# Fitting a minibinder to mouse preY

A surface rich in nonpolar side chains and loops poses a double chemical problem. A binder has to cover the greasy groups closely enough to displace water, while leaving the polar loop backbone with hydrogen-bond partners. The site considered here, on the mouse mitochondrial protein preY, is of this kind, with leucine, isoleucine, phenylalanine, methionine and proline spread over loops and short helical stretches.

Target sequence: CSDQSERAEQPHTFHPALLQFLVCPLSKKPLRYEASTNELVNEELGIAYPIIDGIPNMIPQAARTTRQNEKQEEAEQP

Starting minibinder, 83 residues: SREAERRRLEALLRMEEGQRRRFRRVARKAINGEEDEGEDAADLAALRRNAGGSRRRMMRLRRGMDRIQNRNIRDYRRMLAAQ

In silico complex, binder last:
Amino acid sequence: CSDQSERAEQPHTFHPALLQFLVCPLSKKPLRYEASTNELVNEELGIAYPIIDGIPNMIPQAARTTRQNEKQEEAEQP
Amino acid sequence: SREAERRRLEALLRMEEGQRRRFRRVARKAINGEEDEGEDAADLAALRRNAGGSRRRMMRLRRGMDRIQNRNIRDYRRMLAAQ
Repeated sequence: CSDQSERAEQPHTFHPALLQFLVCPLSKKPLRYEASTNELVNEELGIAYPIIDGIPNMIPQAARTTRQNEKQEEAEQP
Repeated sequence: SREAERRRLEALLRMEEGQRRRFRRVARKAINGEEDEGEDAADLAALRRNAGGSRRRMMRLRRGMDRIQNRNIRDYRRMLAAQ
């Protein structure tokens, strides 16, 4: 579903070079690009910001907990 | 409280606006072929390295960052207006 069959030439491609100029608004620390989920990840806090149309939505309201997807143990903690 | 949330949003907006000014300044220098020995030197070198020295790619990166920052600023302003 997330293959290049949806036009790899779209002008809204996220360019990972921009990561050096982006910081997580919650921790003010750098983010990492996760291509498998198409998100910007803060590994220390365990949160991710979605990339929509090649534009990361980096407001705190948009953040989700990545550990909730990888670990389905229990409590949804920040 | 609403007052605390407003202050938080204003700080986030101010930070994002500062980041936009900084990146726009760095991108302008990169696109124009300028050098910098001060506070922008590291960012300028990084932007050029990632663009492979291509002015076309530098302009694309600038446009991409503008879209990110302008969306975030718009969203913060909308959230403040809803207070």

All structures and outcomes below come from a structure prediction model rather than from measurement, and real binding may differ.

The starting binder meets the site with three helices. In helix 1, Leu12 and Met15 lie against target Pro25. Phe23 from that helix joins Asp43 and Leu47 of helix 2 around target Phe21. Helix 3 crosses target Leu18 and Leu22 and follows the target segment from Ile55 to Pro60. Residues belong to the binder unless marked as the target's. Each mutant is made from the best design so far and compared with it, and substitutions carry forward only where stated.

1. R8I, M65I and M79L together are predicted to impair binding severely. The model cannot place this mutant reliably, so there are no new contacts to inspect. Arg8 and Met79 only graze the target beforehand, whereas Met65 lies against target Leu18, Phe21 and Leu22. Isoleucine, which branches next to the backbone, may fit there less well than flexible methionine, though its effect is not isolated.

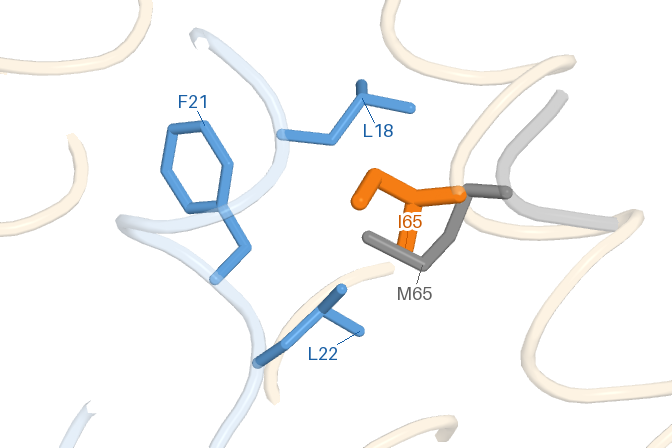
M65I with target Leu18, Phe21 and Leu22, showing the old side chain in gray, the new one in orange and the target residues in blue. In every panel, a dashed line is a polar contact in that particular model; the discussion ignores those that don't recur across predictions.

2. E16F is predicted to improve binding and is carried forward. Glu16, in helix 1, has no consistent partner, but phenylalanine reaches target Pro25 and Met58. An aromatic ring plausibly suits these nonpolar neighbors better than a carboxylate that prefers water. Elsewhere, Arg60 gains a salt bridge to target Glu9, and Asn72 a hydrogen bond to the backbone of target Pro56.

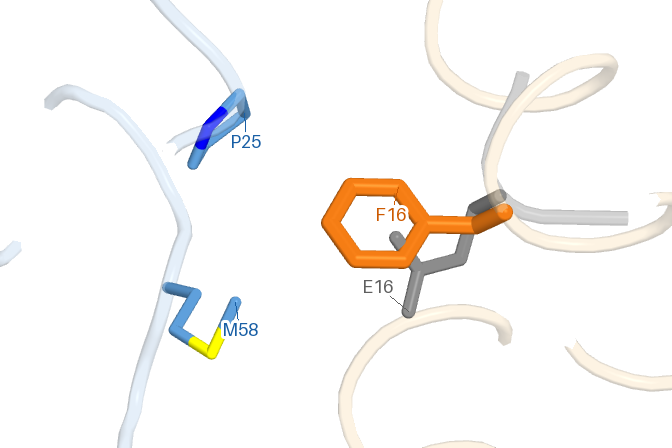
E16F with target Pro25 and Met58.

3. With F16Q, N72D and Y76V, predicted affinity falls steeply, and no dependable binding arrangement emerges. The mutant replaces the Phe16 ring and two residues that hydrogen-bond to the target backbone: Asn72 at target Pro56 and Met58, and Tyr76 at target Met58. Aspartate lacks asparagine's side-chain donor and would bring a charge up to that backbone. This is a plausible cost, but all three substitutions could contribute.

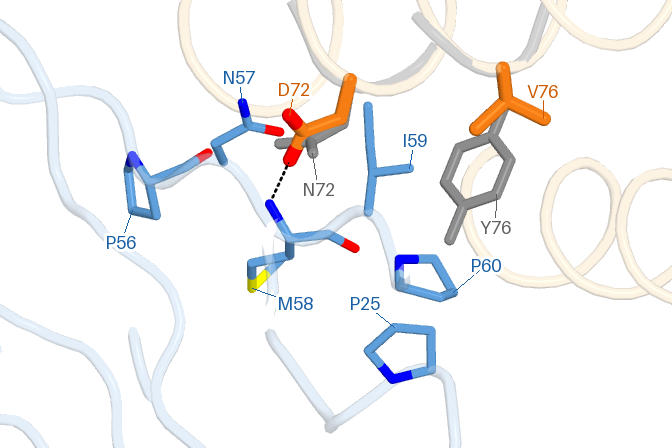
N72D and Y76V with target Pro25 and the stretch from Pro56 to Pro60.

4. L47F is predicted to be neutral. Both side chains rest against target Phe21, so the ring finds no additional partner. Arg67 gains a hydrogen bond to target His12, while the Arg60 salt bridge and the contact between Phe16 and target Met58 disappear. Leucine appears sufficient at this helix 2 position.

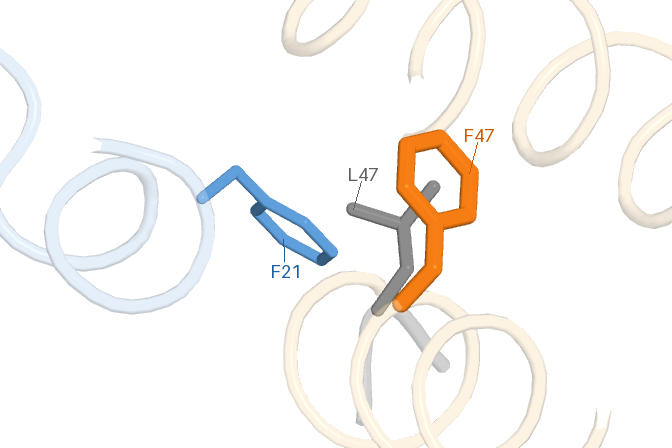
L47F beside target Phe21.

5. G18S, Q19K and Y76V leave predicted affinity about the same, although the binder sits differently on the target. Position 18 stays out of contact. Where Gln19 brushes target Val23, lysine hydrogen-bonds to the backbone of target Gln20. Val76 gives up tyrosine's contacts with target Met58, Ile59 and Pro60 and just reaches target Lys28. Gains and losses may cancel, but the rearrangement makes them hard to separate.

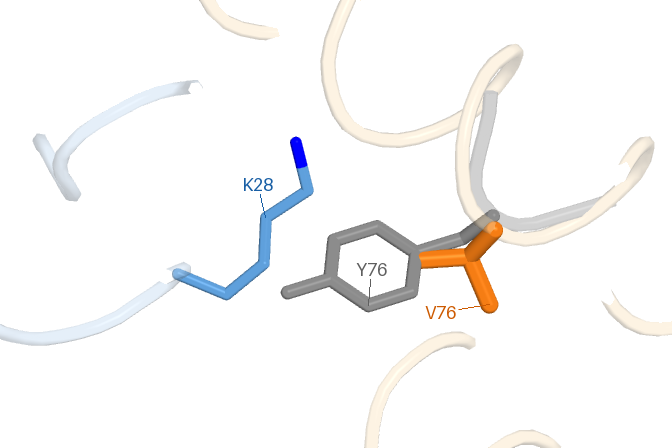
Y76V near target Lys28, with the old binder laid onto the new pose.

6. The combination of G18S, L44V and G64A is predicted to be beneficial, and all three are kept. Positions 18 and 44 make no lasting target contact before or after. In helix 3, Gly64 skims target Leu18, and alanine lightly touches target His15 as well, while Arg60 loses its salt bridge. These contacts hardly explain the gain. Alanine favors helices more than glycine does, so a steadier helix is one possibility.

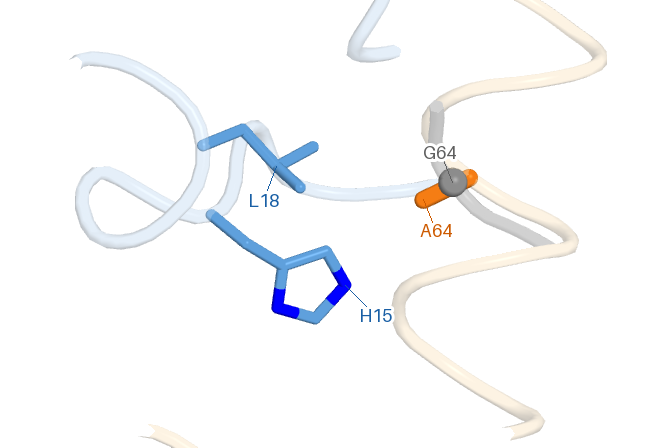
G64A with target His15 and Leu18.

7. D43L alone is predicted to be strongly deleterious. Asp43 lies against target Phe21, and leucine extends that contact to target Ala17 and Gln20, but the binder as a whole adopts a different placement. The short, charged side chain may help position helix 2 in a way leucine cannot. A residue can touch more of the target while the complex fares worse.

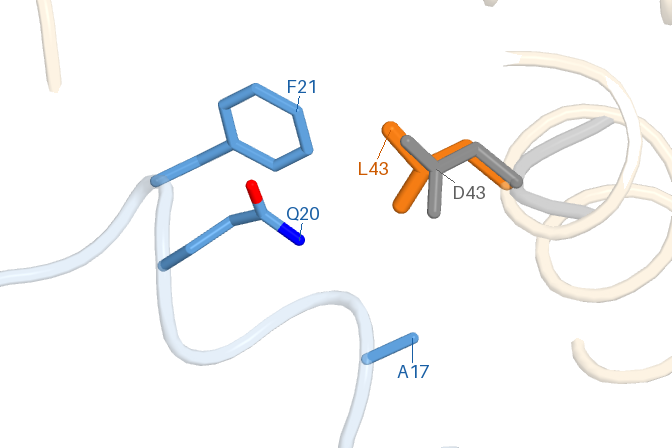
D43L with target Ala17, Gln20 and Phe21, the old binder superimposed on the new pose.

8. Predicted affinity is much lower with M15Y, Q19I and R67Q. Tyr15 keeps methionine's contacts with target Pro25 and Lys28 and adds target Val23, while position 19 remains marginal. Arg67 lies against target His12 and Ile55 and hydrogen-bonds to the backbone of target Asp53, whereas the shorter glutamine only grazes target Ile55. That loss or the extra bulk at position 15 could matter, but neither is tested alone.

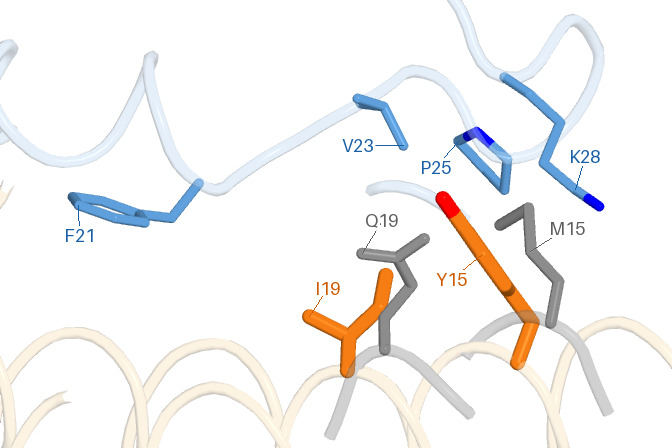
M15Y and Q19I with target Phe21, Val23, Pro25 and Lys28.

9. F23W, N50G and M79Y are predicted to impair binding greatly. Trp23 reaches target Leu18 as well as target Phe21, and Tyr79 trades target Ile59 for a hydrogen bond to target Gln61. Gly50 loses asparagine's hydrogen bond to target Gln20 and most of its contact with target Ala17. Leu47 also leaves target Phe21. Tryptophan may crowd that cluster, and glycine may loosen helix 2.

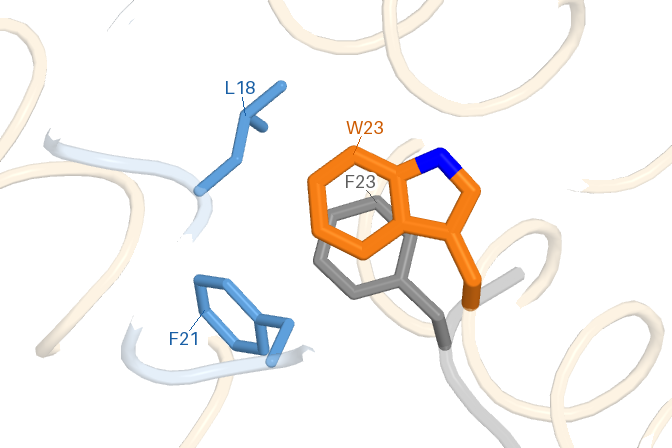
F23W with target Leu18 and Phe21.

10. A42L makes no appreciable difference to predicted affinity. Neither alanine nor leucine holds a target contact at this helix 2 position, and only small shifts occur elsewhere. Added hydrophobic surface presumably offers little when it has nothing on the target to cover.

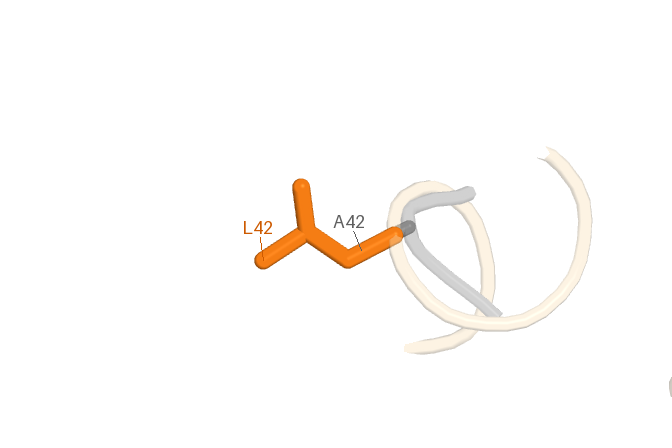
A42L, with no target residue close enough to draw.

11. Together, R67N, R71F and Y76L are predicted to be neutral. Asn67 retains only a faint contact with target Ile55. Phe71 keeps arginine's contact with that isoleucine and adds target Asn57. Leu76 stays on target Ile59 but loses tyrosine's backbone hydrogen bond and its contact with target Pro60. Unless the new ring is compensating, the hydrogen bonds from Arg67 and Tyr76 seem to contribute little.

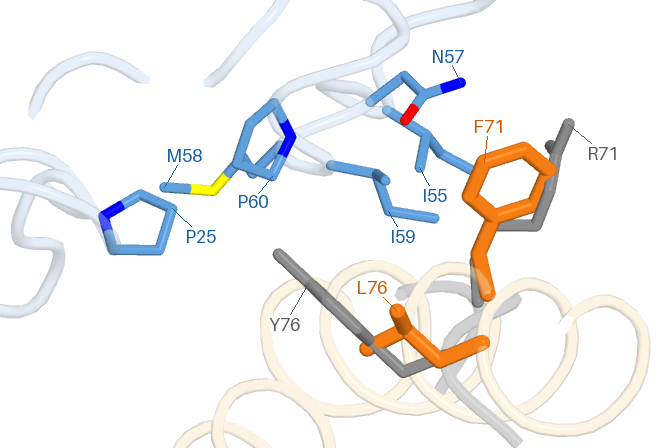
Y76L and R71F with target Pro25, Ile55 and the stretch from Asn57 to Pro60.

12. Predicted affinity holds steady with Q19E. Gln19 brushes target Phe21 and Val23, and glutamate brushes only the former. Further along helix 1, Glu5 gains a hydrogen bond to target Gln61 but also approaches the like charge of target Glu76. Position 19 appears peripheral enough to tolerate a charge.

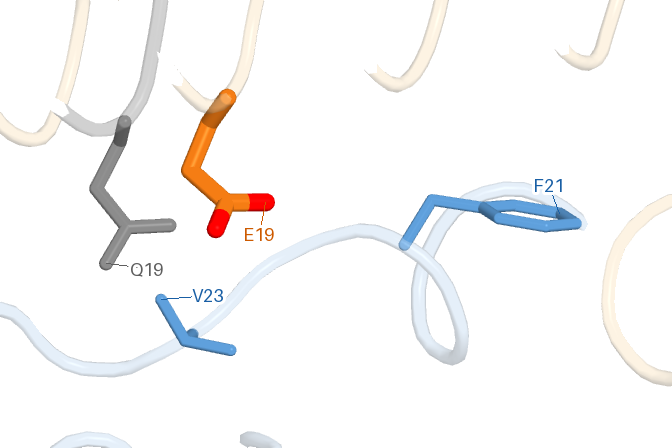
Q19E with target Phe21 and Val23.

13. R77E is predicted to be deleterious, even though neither side chain has a stable target contact. Elsewhere, Leu47 leaves target Phe21, Asn50 loses its hydrogen bond to target Gln20, and Asn72 loses its bond to the backbone of target Pro56. New polar contacts from Arg60 and Arg63 evidently do not compensate. The charge reversal may act indirectly, through the binder's own electrostatics.

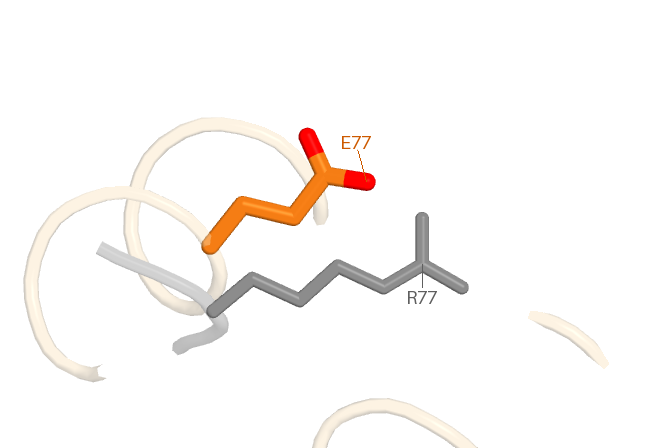
R77E, with no target residue near enough to be shown.

14. Predicted affinity rises with Q69H and Y76V, and both join the best design so far. Position 69 has no steady partner in either form. Val76 keeps target Ile59 while giving up target Pro60 and the hydrogen bond to the backbone of target Met58. Leu12 and Asp75 now meet target Ile59, and Met79 meets target Gln61, although Phe16 leaves target Pro25. The smaller valine may let its neighbors settle closer, but His69 could also contribute.

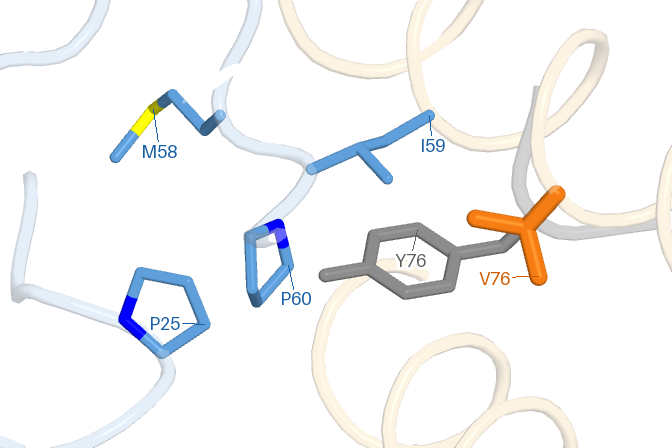
Y76V with target Pro25, Met58, Ile59 and Pro60.

15. F16Y, Q19W and M65L are predicted to impair binding. Tyr16 stays on target Met58 and adds a hydrogen bond to its backbone. Trp19 spreads over target Val23, Pro25 and Lys28, where glutamine hardly reaches, and Leu65 keeps methionine's partners. These local contacts do not explain the decline. Leu61 does lose target His15 and Leu18, so a better fit in one place may be costing fit in another.

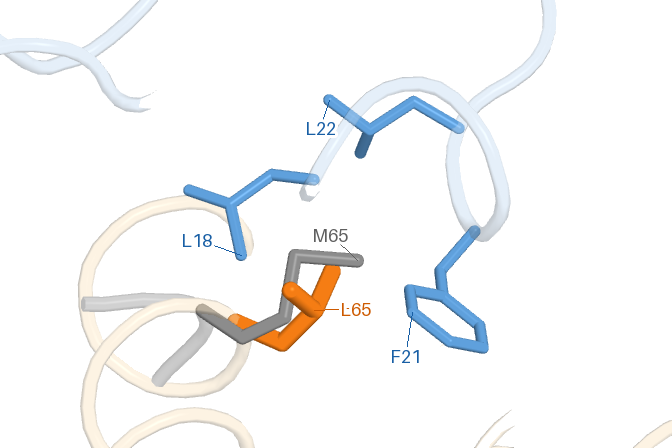
M65L with target Leu18, Phe21 and Leu22.

16. With N50F and I68V, predicted affinity is slightly lower. Phe50 adds target Gln20 and Phe21 to asparagine's contact with target Ala17, and the shorter Val68 still meets target Pro56. Along helix 3, however, Leu61, Asn72 and Asp75 lose their packing against target Leu18, Met58 and Ile59, respectively. Those scattered losses may narrowly outweigh what the ring adds.

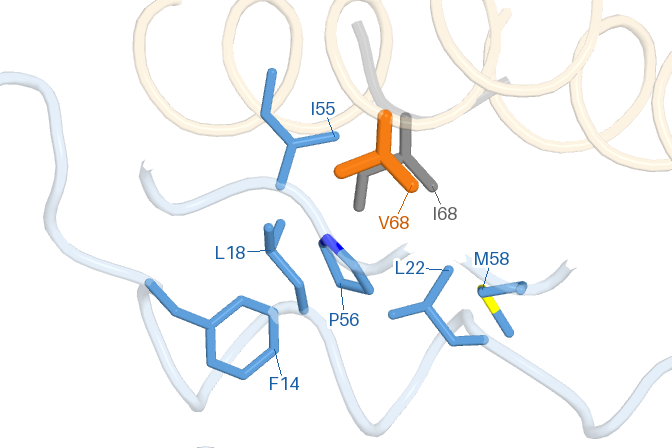
I68V with target Phe14, Leu18, Leu22, Ile55, Pro56 and Met58.

17. F16Q on its own lowers predicted affinity. Phenylalanine rests on target Met58, whereas glutamine only skims target Met58 and Ile59, and neighboring Met15 loses target Pro25. Like E16F, this single substitution suggests that the position is better served by a nonpolar ring than by a flexible polar chain, in keeping with the common pairing of aromatic rings and methionine.

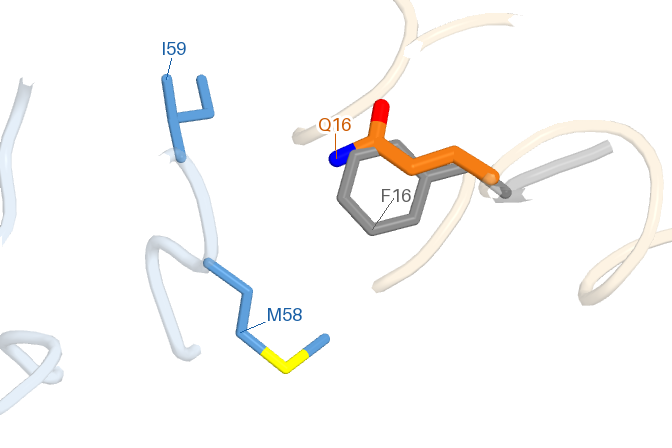
F16Q with target Met58 and Ile59.

18. The pair F16W and L61Y is predicted to be deleterious. Trp16 still covers target Met58 without finding another partner, and Tyr61 keeps target Leu18 while exchanging target His15 for target Ala17. Leu12 loses target Ile59, and Arg57 and Arg60 come close to the like charge of target Arg7. Either larger ring could be nudging the helices out of their preferred fit.

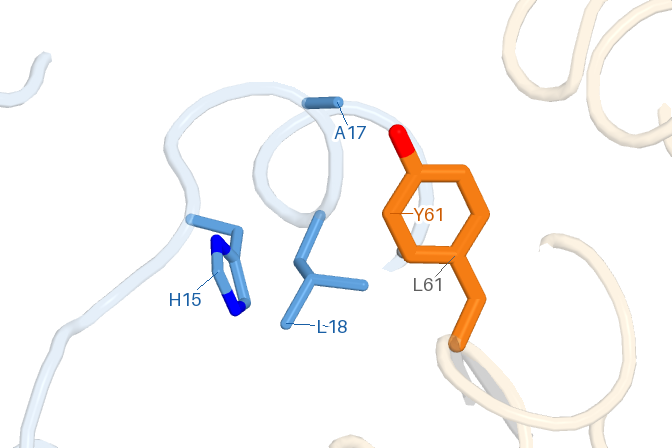
L61Y with target His15, Ala17 and Leu18.

19. F23L, M65L and R71T leave predicted affinity essentially unchanged. Leu23 keeps the contact with target Phe21, and Thr71 keeps the one with target Ile55. Leu65 holds target Leu18 and Phe21 but not target Leu22. Leu61 loses its partners, while Arg57 gains a salt bridge to target Asp3. Smaller side chains seem adequate at positions 23 and 71, and leucine is tolerated at 65 in this combination.

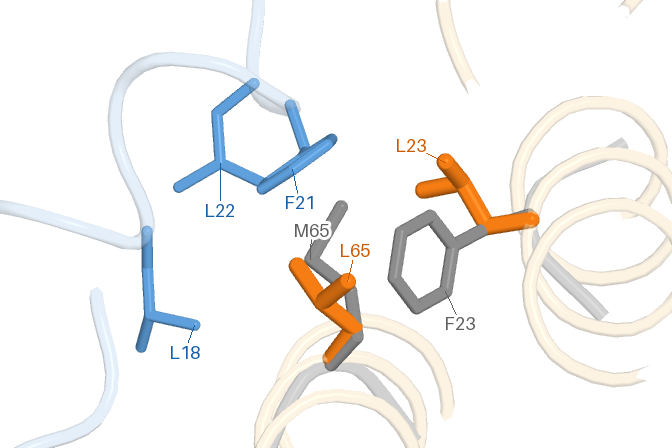
M65L and F23L with target Leu18, Phe21 and Leu22, the old binder laid onto the new pose.

The best design overall is mutant 14, which carries E16F, G18S, L44V, G64A, Q69H and Y76V. Its predicted affinity is much higher than that of the starting design, and its interface is modelled with confidence.

Final sequence: SREAERRRLEALLRMFESQRRRFRRVARKAINGEEDEGEDAADVAALRRNAGGSRRRMMRLRRAMDRIHNRNIRDVRRMLAAQ

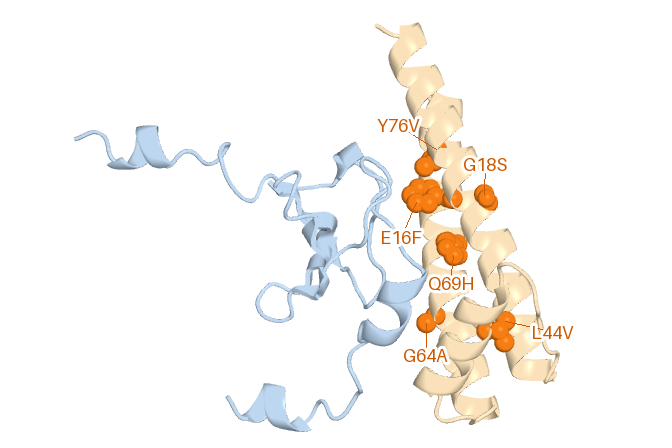
The whole final complex, with the target in pale blue, the binder in pale orange and the side chains that differ from the start as orange spheres.

The predictions favor a binder that covers this target's nonpolar patches with side chains of well-matched size. The clearest preference is for phenylalanine at position 16, against target Met58. It outperforms both glutamate and glutamine in single substitutions, and mutants containing tyrosine or tryptophan there also fare worse. Around target Phe21, positions 23 and 47 accept leucine or phenylalanine, while position 43 strongly prefers aspartate to leucine. Leu61 and Met65 cover target Leu18 and its neighbors, Leu12 and Met15 cover target Pro25, and Asn50 rests on target Ala17.

Along the target segment from Ile55 to Gln61, the favored design places Ile68 on target Pro56 and uses the neutral amide of Asn72 to hydrogen-bond to the backbone. A compact valine suffices at position 76, where it joins Asp75 and Met79 around target Ile59, and position 71 appears tolerant of varied side chains. The predictions argue against reversing the charge of Arg77 and, less certainly because they occur in combinations, against isoleucine at 65, aspartate at 72 and glycine at 50. They also give little reason to enlarge side chains that already meet the target, since contacts gained that way repeatedly come with losses elsewhere in the interface.